# Substitutions in a nanobody against HisH

The target is the imidazole glycerol phosphate synthase subunit HisH from *Cyanidium caldarium*.

Target sequence: MKNIGIINCGMGNLHSVSNAISNIGFNPVIINASKDLVSFACSALVLPGVGSFDLAIDRLEKKNLIEPVKLWIQEDRPFVGICLGLQLLFEGSDEGSKPGLKIFNGYVSQFKHSLVKKVPHMGWNKLYFNRFNTIDNLVPHYFHYDLQPWAYFVHSYYIEPKDCYTFNTTSLTFYGKQKIVSSISYNNILATQFHPEKSGLFGLFILKRFLSSY

Starting nanobody, numbered sequentially along the chain: EVQLVESGGGLVQAGGSLRLFCAASGFTFSDHFMAWLRQAPGKRREWVAMIQTGGGTDYADSVKDRFTISRDNAKNTVSLQMNSLKPEDTAIYFCATEIWFTGKSFTTDYWGQGTQVTVSS

The two are predicted to dock like this:
């Protein structure tokens, strides 16, 4: 059974993520310091989170996890970002003033009420996939062909990649008049704005397919 | 401003061949997947072919082995070689940016004005 490191940035529901990882046949371990990555011999790393961008960065700094996470990604080791964990990969956010991890070019922006009726974007919504970026990695095997996948969203900010076509953008979602990049995949990174741990069998299947590839 | 301009359409007899061209401007062409769509009179627009930035291709079942999509990143062009044409291929053909699917439905951000292809029996 492979160990999957779940980064504890002091925010969000680690219990839901841990349960999802266990349910798909992996051993979730909580990462509180860089030594935990070595001592647990993690085969993949998950950065979950909800809430404040700046607070998450501050807590990662206090735990000395900023550079170990960047190094993990630079070494092209399997990595999953969930909700805030996707957003932290970018340069910064309208939510705060601290820089992100700067793995990707682009910024995290607040929804405009002129484009959407309600903030936060909360609930189930459709995913649109590109056939080149999806079939083997994100789209569940039993939902292919004519199936419309849905995922659970809860967020008030969304990513605006600076070179939005230089990522392997894996899905789009539409909320009101706002187009959202709802997931990205680049090298051994999978990052989603939705919560796969709360998205039923579809969400668990995406995690299982990604984590089983390593 | 994104612009996609199709050309090369025309009248052709069944079994014939035709090559469509698309000139793209107003965006970084080499960063985008590109596609061809078509719309026959009174029917929904359907996807025909698409090509990845690195040249990988995919086709609708109805045109597979008869049509070939290609791109020239230096000239910002996409082309569609259409062989063994059938009357059912009669449609307006559109060059499009990336195409995204939910089930059998799809969306794309931009497509051109189209070029007419008519295949007579």
């Amino acid at each position: 059974m492979k160990n999957i490191g779940i980064i504890n940035c002091g925010m969000g529901n680690l219990h839901s993520v841990s349960n999802a990882i266990s349910n798909i046949g992996f051993n979730p371990v909580i990462i509180n310091a860089s030594k935990d990555l070595v001592s647990f011999a993690c085969s993949a790393l998950v950065l979950p989170g909800v809430g404040s961008f700046d607070l998450a960065i501050d807590r990662l700094e206090k735990k000395n996890l900023i550079e170990p996470v960047k190094l993990w990604i630079q070494e092209d080791r399997p990595f999953v970002g969930i909700c805030l964990g996707l957003q932290l990969l970018f340069e910064g956010s309208d939510e705060g003033s601290k820089p992100g991890l700067k793995i990707f070019n682009g910024y995290v922006s607040q929804f405009k009420h002129s484009l959407v009726k309600k903030v936060p974007h909360m609930g189930w919504n459709k995913l649109y996939f590109n056939r080149f970026n999806t079939i083997d990695n994100l789209v569940p095997h039993y939902f292919h062909y004519d199936l419309q996948p849905w995922a659970y969203f809860v967020h008030s900010y969304y990513i605006e990649p600076k070179d939005c076509y230089t990522f392997n953008t894996t899905s789009l979602t539409f909320y009101g008049k706002q187009k959202i990049v709802s997931s990205i995949s680049y090298n051994n990174i999978l990052a989603t704005q939705f919560h796969p741990e709360k998205s039923g069998l579809f969400g668990l299947f995406i995690l299982k397919r990604f984590l089983s590839s390593y | 401003e994104v612009q996609l301009v199709e050309s090369g359409g025309g009248l052709v007899q069944a079994g014939g061949s035709l090559r469509l061209f698309c000139a793209a401007s107003g965006f970084t062409f080499s960063d985008h997947f590109m596609a061809w769509l078509r719309q026959a009179p009174g029917k929904r627009r359907e996807w025909v072919a698409m090509i990845q930035t690195g040249g990988g291709t995919d086709y609708a079942d109805s045109v597979k082995d008869r049509f070939t999509i290609s791109r020239d990143n230096a000239k910002n062009t996409v082309s569609l070689q259409m062989n063994s044409l059938k009357p059912e291929d009669t449609a307006i053909y559109f060059c499009a940016t990336e195409i995204w699917f939910t089930g059998k439905s799809f969306t794309t951000d931009y497509w051109g004005q189209g070029t007419q292809v008519t295949v007579s029996s």

Every structure and effect on binding here is a computed prediction, presumably a reasonable guess, but not a measurement.

## 1. His32Tyr

We need a binder at least as good as the starting one, so does His32Tyr clear that bar? Yes, it is predicted to match it. Neither ring at this CDR1 position makes steady contact with the target, which may explain the tie. The start remains the parent sequence, the best design so far.

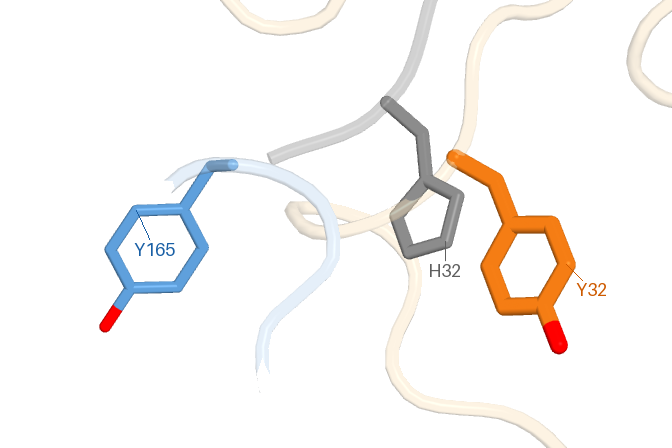
His32Tyr near target Tyr165, with the old side chain gray, the new one orange and the target blue. These views use one predicted model apiece and draw its polar contacts as dashes; some don't hold up in repeat predictions, and the text doesn't count them.

## 2. Gln52Val

Is the Gln52Val variant a weaker or stronger partner for the target? Far weaker, the prediction says. Gln52 in CDR2 rests against target Phe132, whereas with valine the nanobody cannot be placed reliably. A hydrophobic residue might seem suited to a phenyl ring, but valine's branching near the backbone, or its lack of a polar group, may fit poorly here.

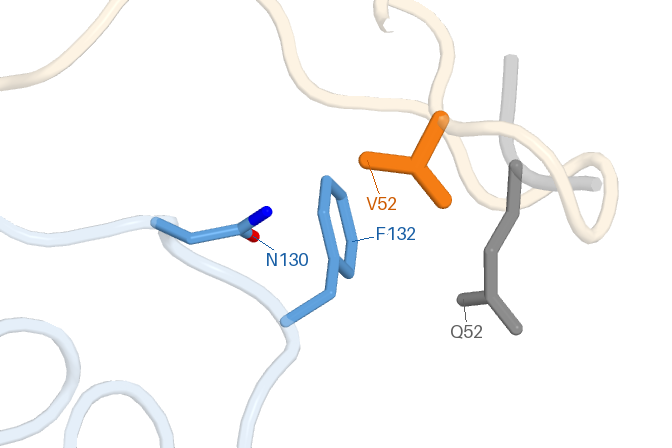
Gln52Val with target Asn130 and Phe132.

## 3. Gln52His

Is it true that Gln52His would boost affinity? No, predicted affinity stays about level. Histidine lies against target Phe132 as glutamine does. Binder Asp31, His32 and Glu98 gain hydrogen bonds to target Tyr165, while binder Gly103 loses its backbone hydrogen bond with target Leu147. These changes may offset each other.

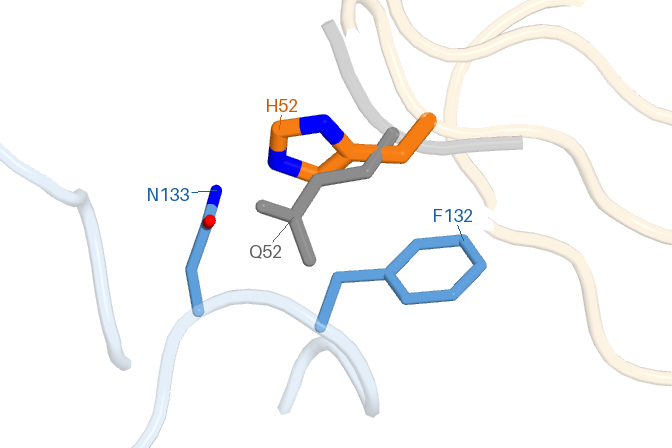
Gln52His with target Phe132 and Asn133.

## 4. Gln52Asn

How would you characterise the impact of Gln52Asn on the bound state? The modelled complex is stabilised, and Asn52 enters the parent sequence. Asparagine keeps the contact with target Phe132, while the bond between binder Gly103 and target Leu147 again disappears. The contacts do not explain the gain, though an amide one methylene shorter may fit more comfortably beside the ring.

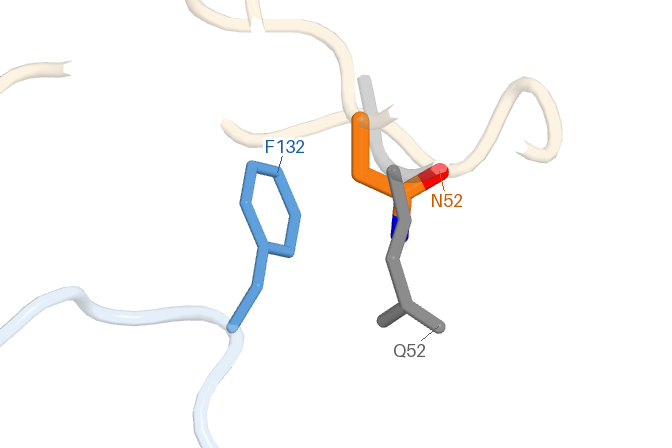
Gln52Asn beside target Phe132.

## 5. Ser105Met

Does Ser105Met at least equal the parent sequence? Yes, it is predicted to draw level, though a tie is not carried forward. Ser105 in CDR3 has no steady partner, and methionine only grazes target Gln148, probably burying little surface. Next door, binder Lys104 trades its contact with target Asp146 for packing and a hydrogen bond with target Tyr145.

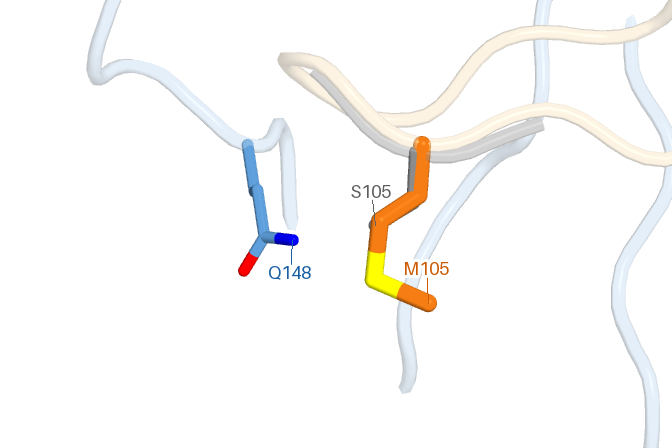
Ser105Met with target Gln148.

## 6. Phe101Val

Does Phe101Val make a weaker or a stronger partner? A much weaker one, by prediction. Phe101 in CDR3 pairs its backbone with that of target Phe129 and leans on target Arg131 and Phe143. With valine, no trustworthy binding arrangement emerges. Valine could make the same backbone hydrogen bond, so the ring's reach and packing are probably what is missed.

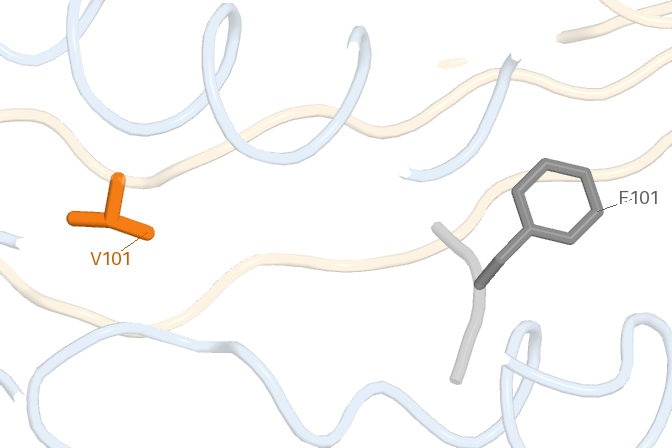
Phe101Val, with the parent binder overlaid on the new pose and no target residue near enough to draw.

## 7. Ser105Glu

Would Ser105Glu raise affinity, true or false? True, computed affinity goes up, and Glu105 joins the parent sequence. Where serine has no lasting contact, glutamate just reaches target Lys126, and binder Gly103 regains its backbone bond with target Leu147. Attraction between opposite charges could explain why glutamate helps where neutral methionine does not.

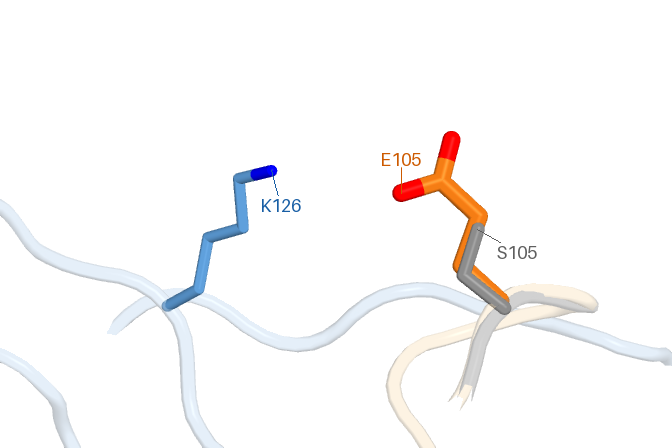
Ser105Glu with target Lys126.

## 8. Gly56Tyr

What does Gly56Tyr do to the bound state? It is predicted to destabilise it. Both residues at this CDR2 position merely brush target Phe132. Binder Phe33 loses its packing against target Asn130 and Asn133, and the backbone of binder Ile99 loses its hydrogen bond to that same Asn130. Gains elsewhere, including a salt bridge from binder Lys104 to target Asp146, apparently fail to compensate.

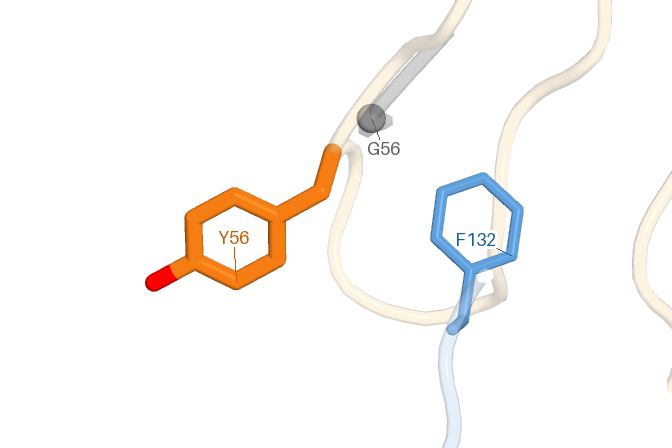
Gly56Tyr beside target Phe132.

## 9. Gly56Tyr + Ile99Asn

Can Gly56Tyr + Ile99Asn meet the standard of the parent sequence? No, it falls far short in the prediction. In the parent sequence, Gly56 skims target Phe132 and Ile99 in CDR3 bonds to target Asn130, but the variant has no dependable pose. Since Gly56Tyr alone costs less, Ile99Asn probably adds harm in this combination. Isoleucine makes its bond through the backbone, so that contact does not explain why.

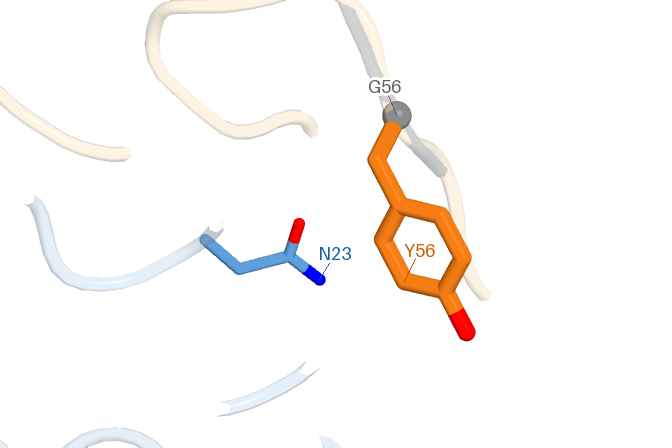
Gly56Tyr with target Asn23, the parent binder overlaid on the new pose.

## 10. Lys104Tyr + Thr107Val

Is the Lys104Tyr + Thr107Val variant a weaker or stronger partner? Apparently neither, as modelled, so the parent sequence stands. In CDR3, Tyr104 keeps lysine's contact with target Asp146 and adds a hydrogen bond to it. Val107, similar in shape to threonine, still meets target Tyr128 and Phe174. Gains may be cancelled by losses elsewhere, including the contact of binder Phe101 with target Phe143.

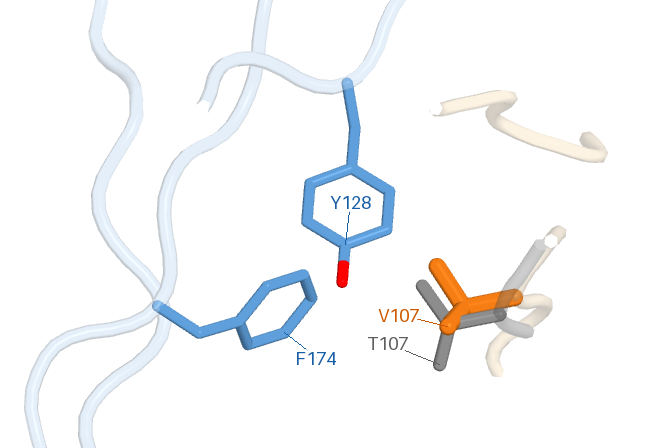
Thr107Val with target Tyr128 and Phe174.

## 11. Gly56Glu + Thr107Tyr

Is it true that Gly56Glu + Thr107Tyr would increase affinity? Yes, predicted affinity rises, and both substitutions pass into the parent sequence. Glu56, like glycine, hardly reaches target Phe132. Tyr107 keeps threonine's partners, target Tyr128 and Phe174, and its ring plausibly covers more of these aromatic side chains. Neither substitution is tried alone, so the credit belongs to the pair.

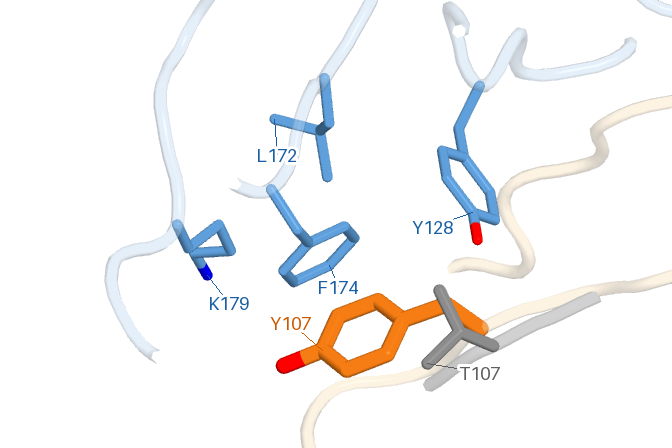
Thr107Tyr with target Tyr128, Leu172, Phe174 and Lys179.

## 12. Asn52Tyr + Tyr107Thr

How does the bound state respond to Asn52Tyr + Tyr107Thr? The computed complex is greatly destabilised. Binder Asn52 sits against target Phe132, and binder Tyr107 against target Tyr128 and Phe174. Replacing both leaves the nanobody's placement uncertain. Earlier designs tolerate Thr107, which makes crowding by Tyr52 a reasonable suspicion, but this trial cannot separate the two effects.

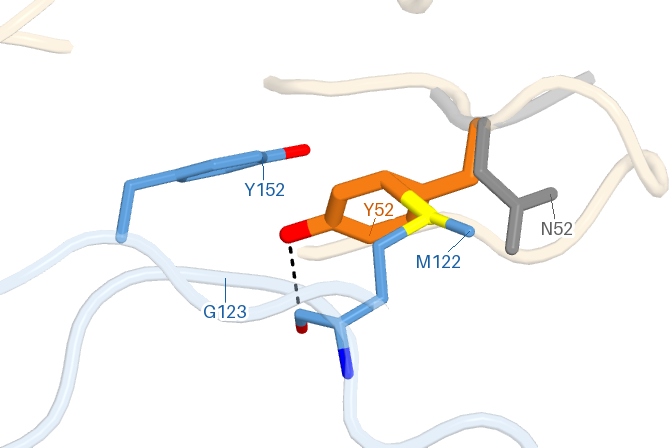
Asn52Tyr with target Met122, Gly123 and Tyr152, the parent binder overlaid on the new pose.

## 13. Asp109Tyr

Is the Asp109Tyr variant at least as good as the parent sequence? No, it is predicted to be far worse. Asp109 in CDR3 forms a salt bridge with Lys179 on a target strand. Neutral tyrosine cannot do so, and the nanobody adopts a different pose, with Tyr109 against target Asn130, Phe167 and Thr169 and hydrogen bonded to the backbone of target Thr166 and Thr169. The charge pair may therefore help set the binder's orientation.

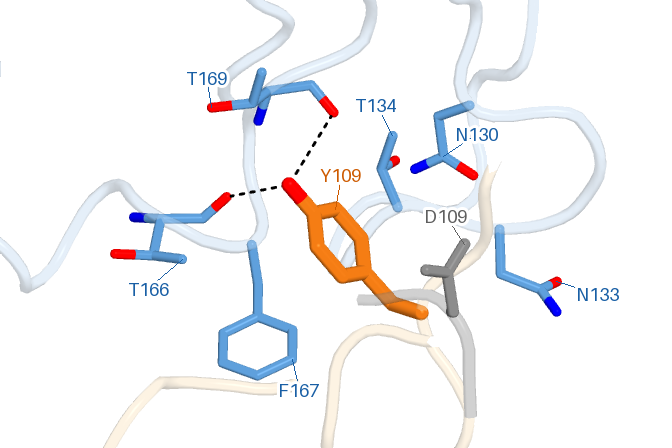
Asp109Tyr with target residues including Asn130, Thr166, Phe167 and Thr169, the parent binder overlaid on the new pose.

## 14. Glu56Phe

Does Glu56Phe weaken or strengthen the partnership? Neither, the prediction suggests, so Glu56 stays. Phenylalanine makes the same glancing contact with target Phe132. Binder Phe33 and Glu98 pick up contacts with target Tyr165, while packing against target Asn133, Asp146 and Ser171 is lost. The tie suggests that position 56 needs no charge, and that bulk alone does not explain the result of Gly56Tyr.

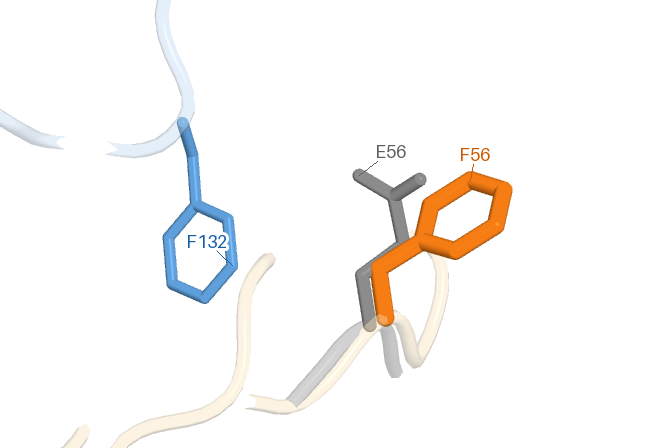
Glu56Phe beside target Phe132.

## What this target wants from a binder

The best design carries Gln52Asn + Gly56Glu + Ser105Glu + Thr107Tyr. It is predicted to be far better than the start, with moderate confidence in its interface.

Final sequence: EVQLVESGGGLVQAGGSLRLFCAASGFTFSDHFMAWLRQAPGKRREWVAMINTGGETDYADSVKDRFTISRDNAKNTVSLQMNSLKPEDTAIYFCATEIWFTGKEFYTDYWGQGTQVTVSS

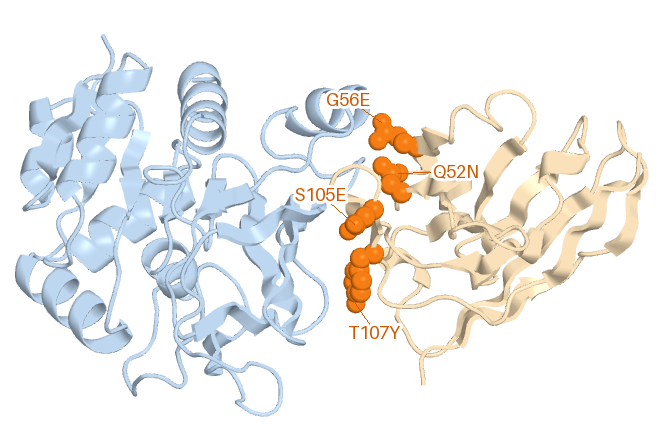
The whole final complex, with the target pale blue, the binder pale orange and the side chains that differ from the start as orange spheres.

The predictions favor a CDR3 that hydrogen bonds to target Leu127, Phe129, Asn130 and Leu147, largely through backbone atoms, and surrounds those bonds with aromatic packing. Binder Trp100 spans target Tyr128 to Asn130 along with Thr169, Ser171 and Leu172. Binder Phe101 meets target Arg131 and Phe143, and binder Tyr107, favored together with Glu56, meets target Tyr128 and Phe174. Acidic side chains suit binder positions 105 and 109, which in the final model form salt bridges with target Lys126 and Lys179, respectively.

The target loop around Arg131 and Phe132 is held by binder Phe33, Trp47, Met50 and Asn52, with binder Asp58 pairing with the arginine. At binder position 52 the predictions prefer a short polar amide, while the peripheral positions 32 and 56 allow some variety.

They disfavor valine at binder position 52 or 101, tyrosine in place of Gly56 or Asp109, and the combinations tried with Asn52Tyr or Ile99Asn.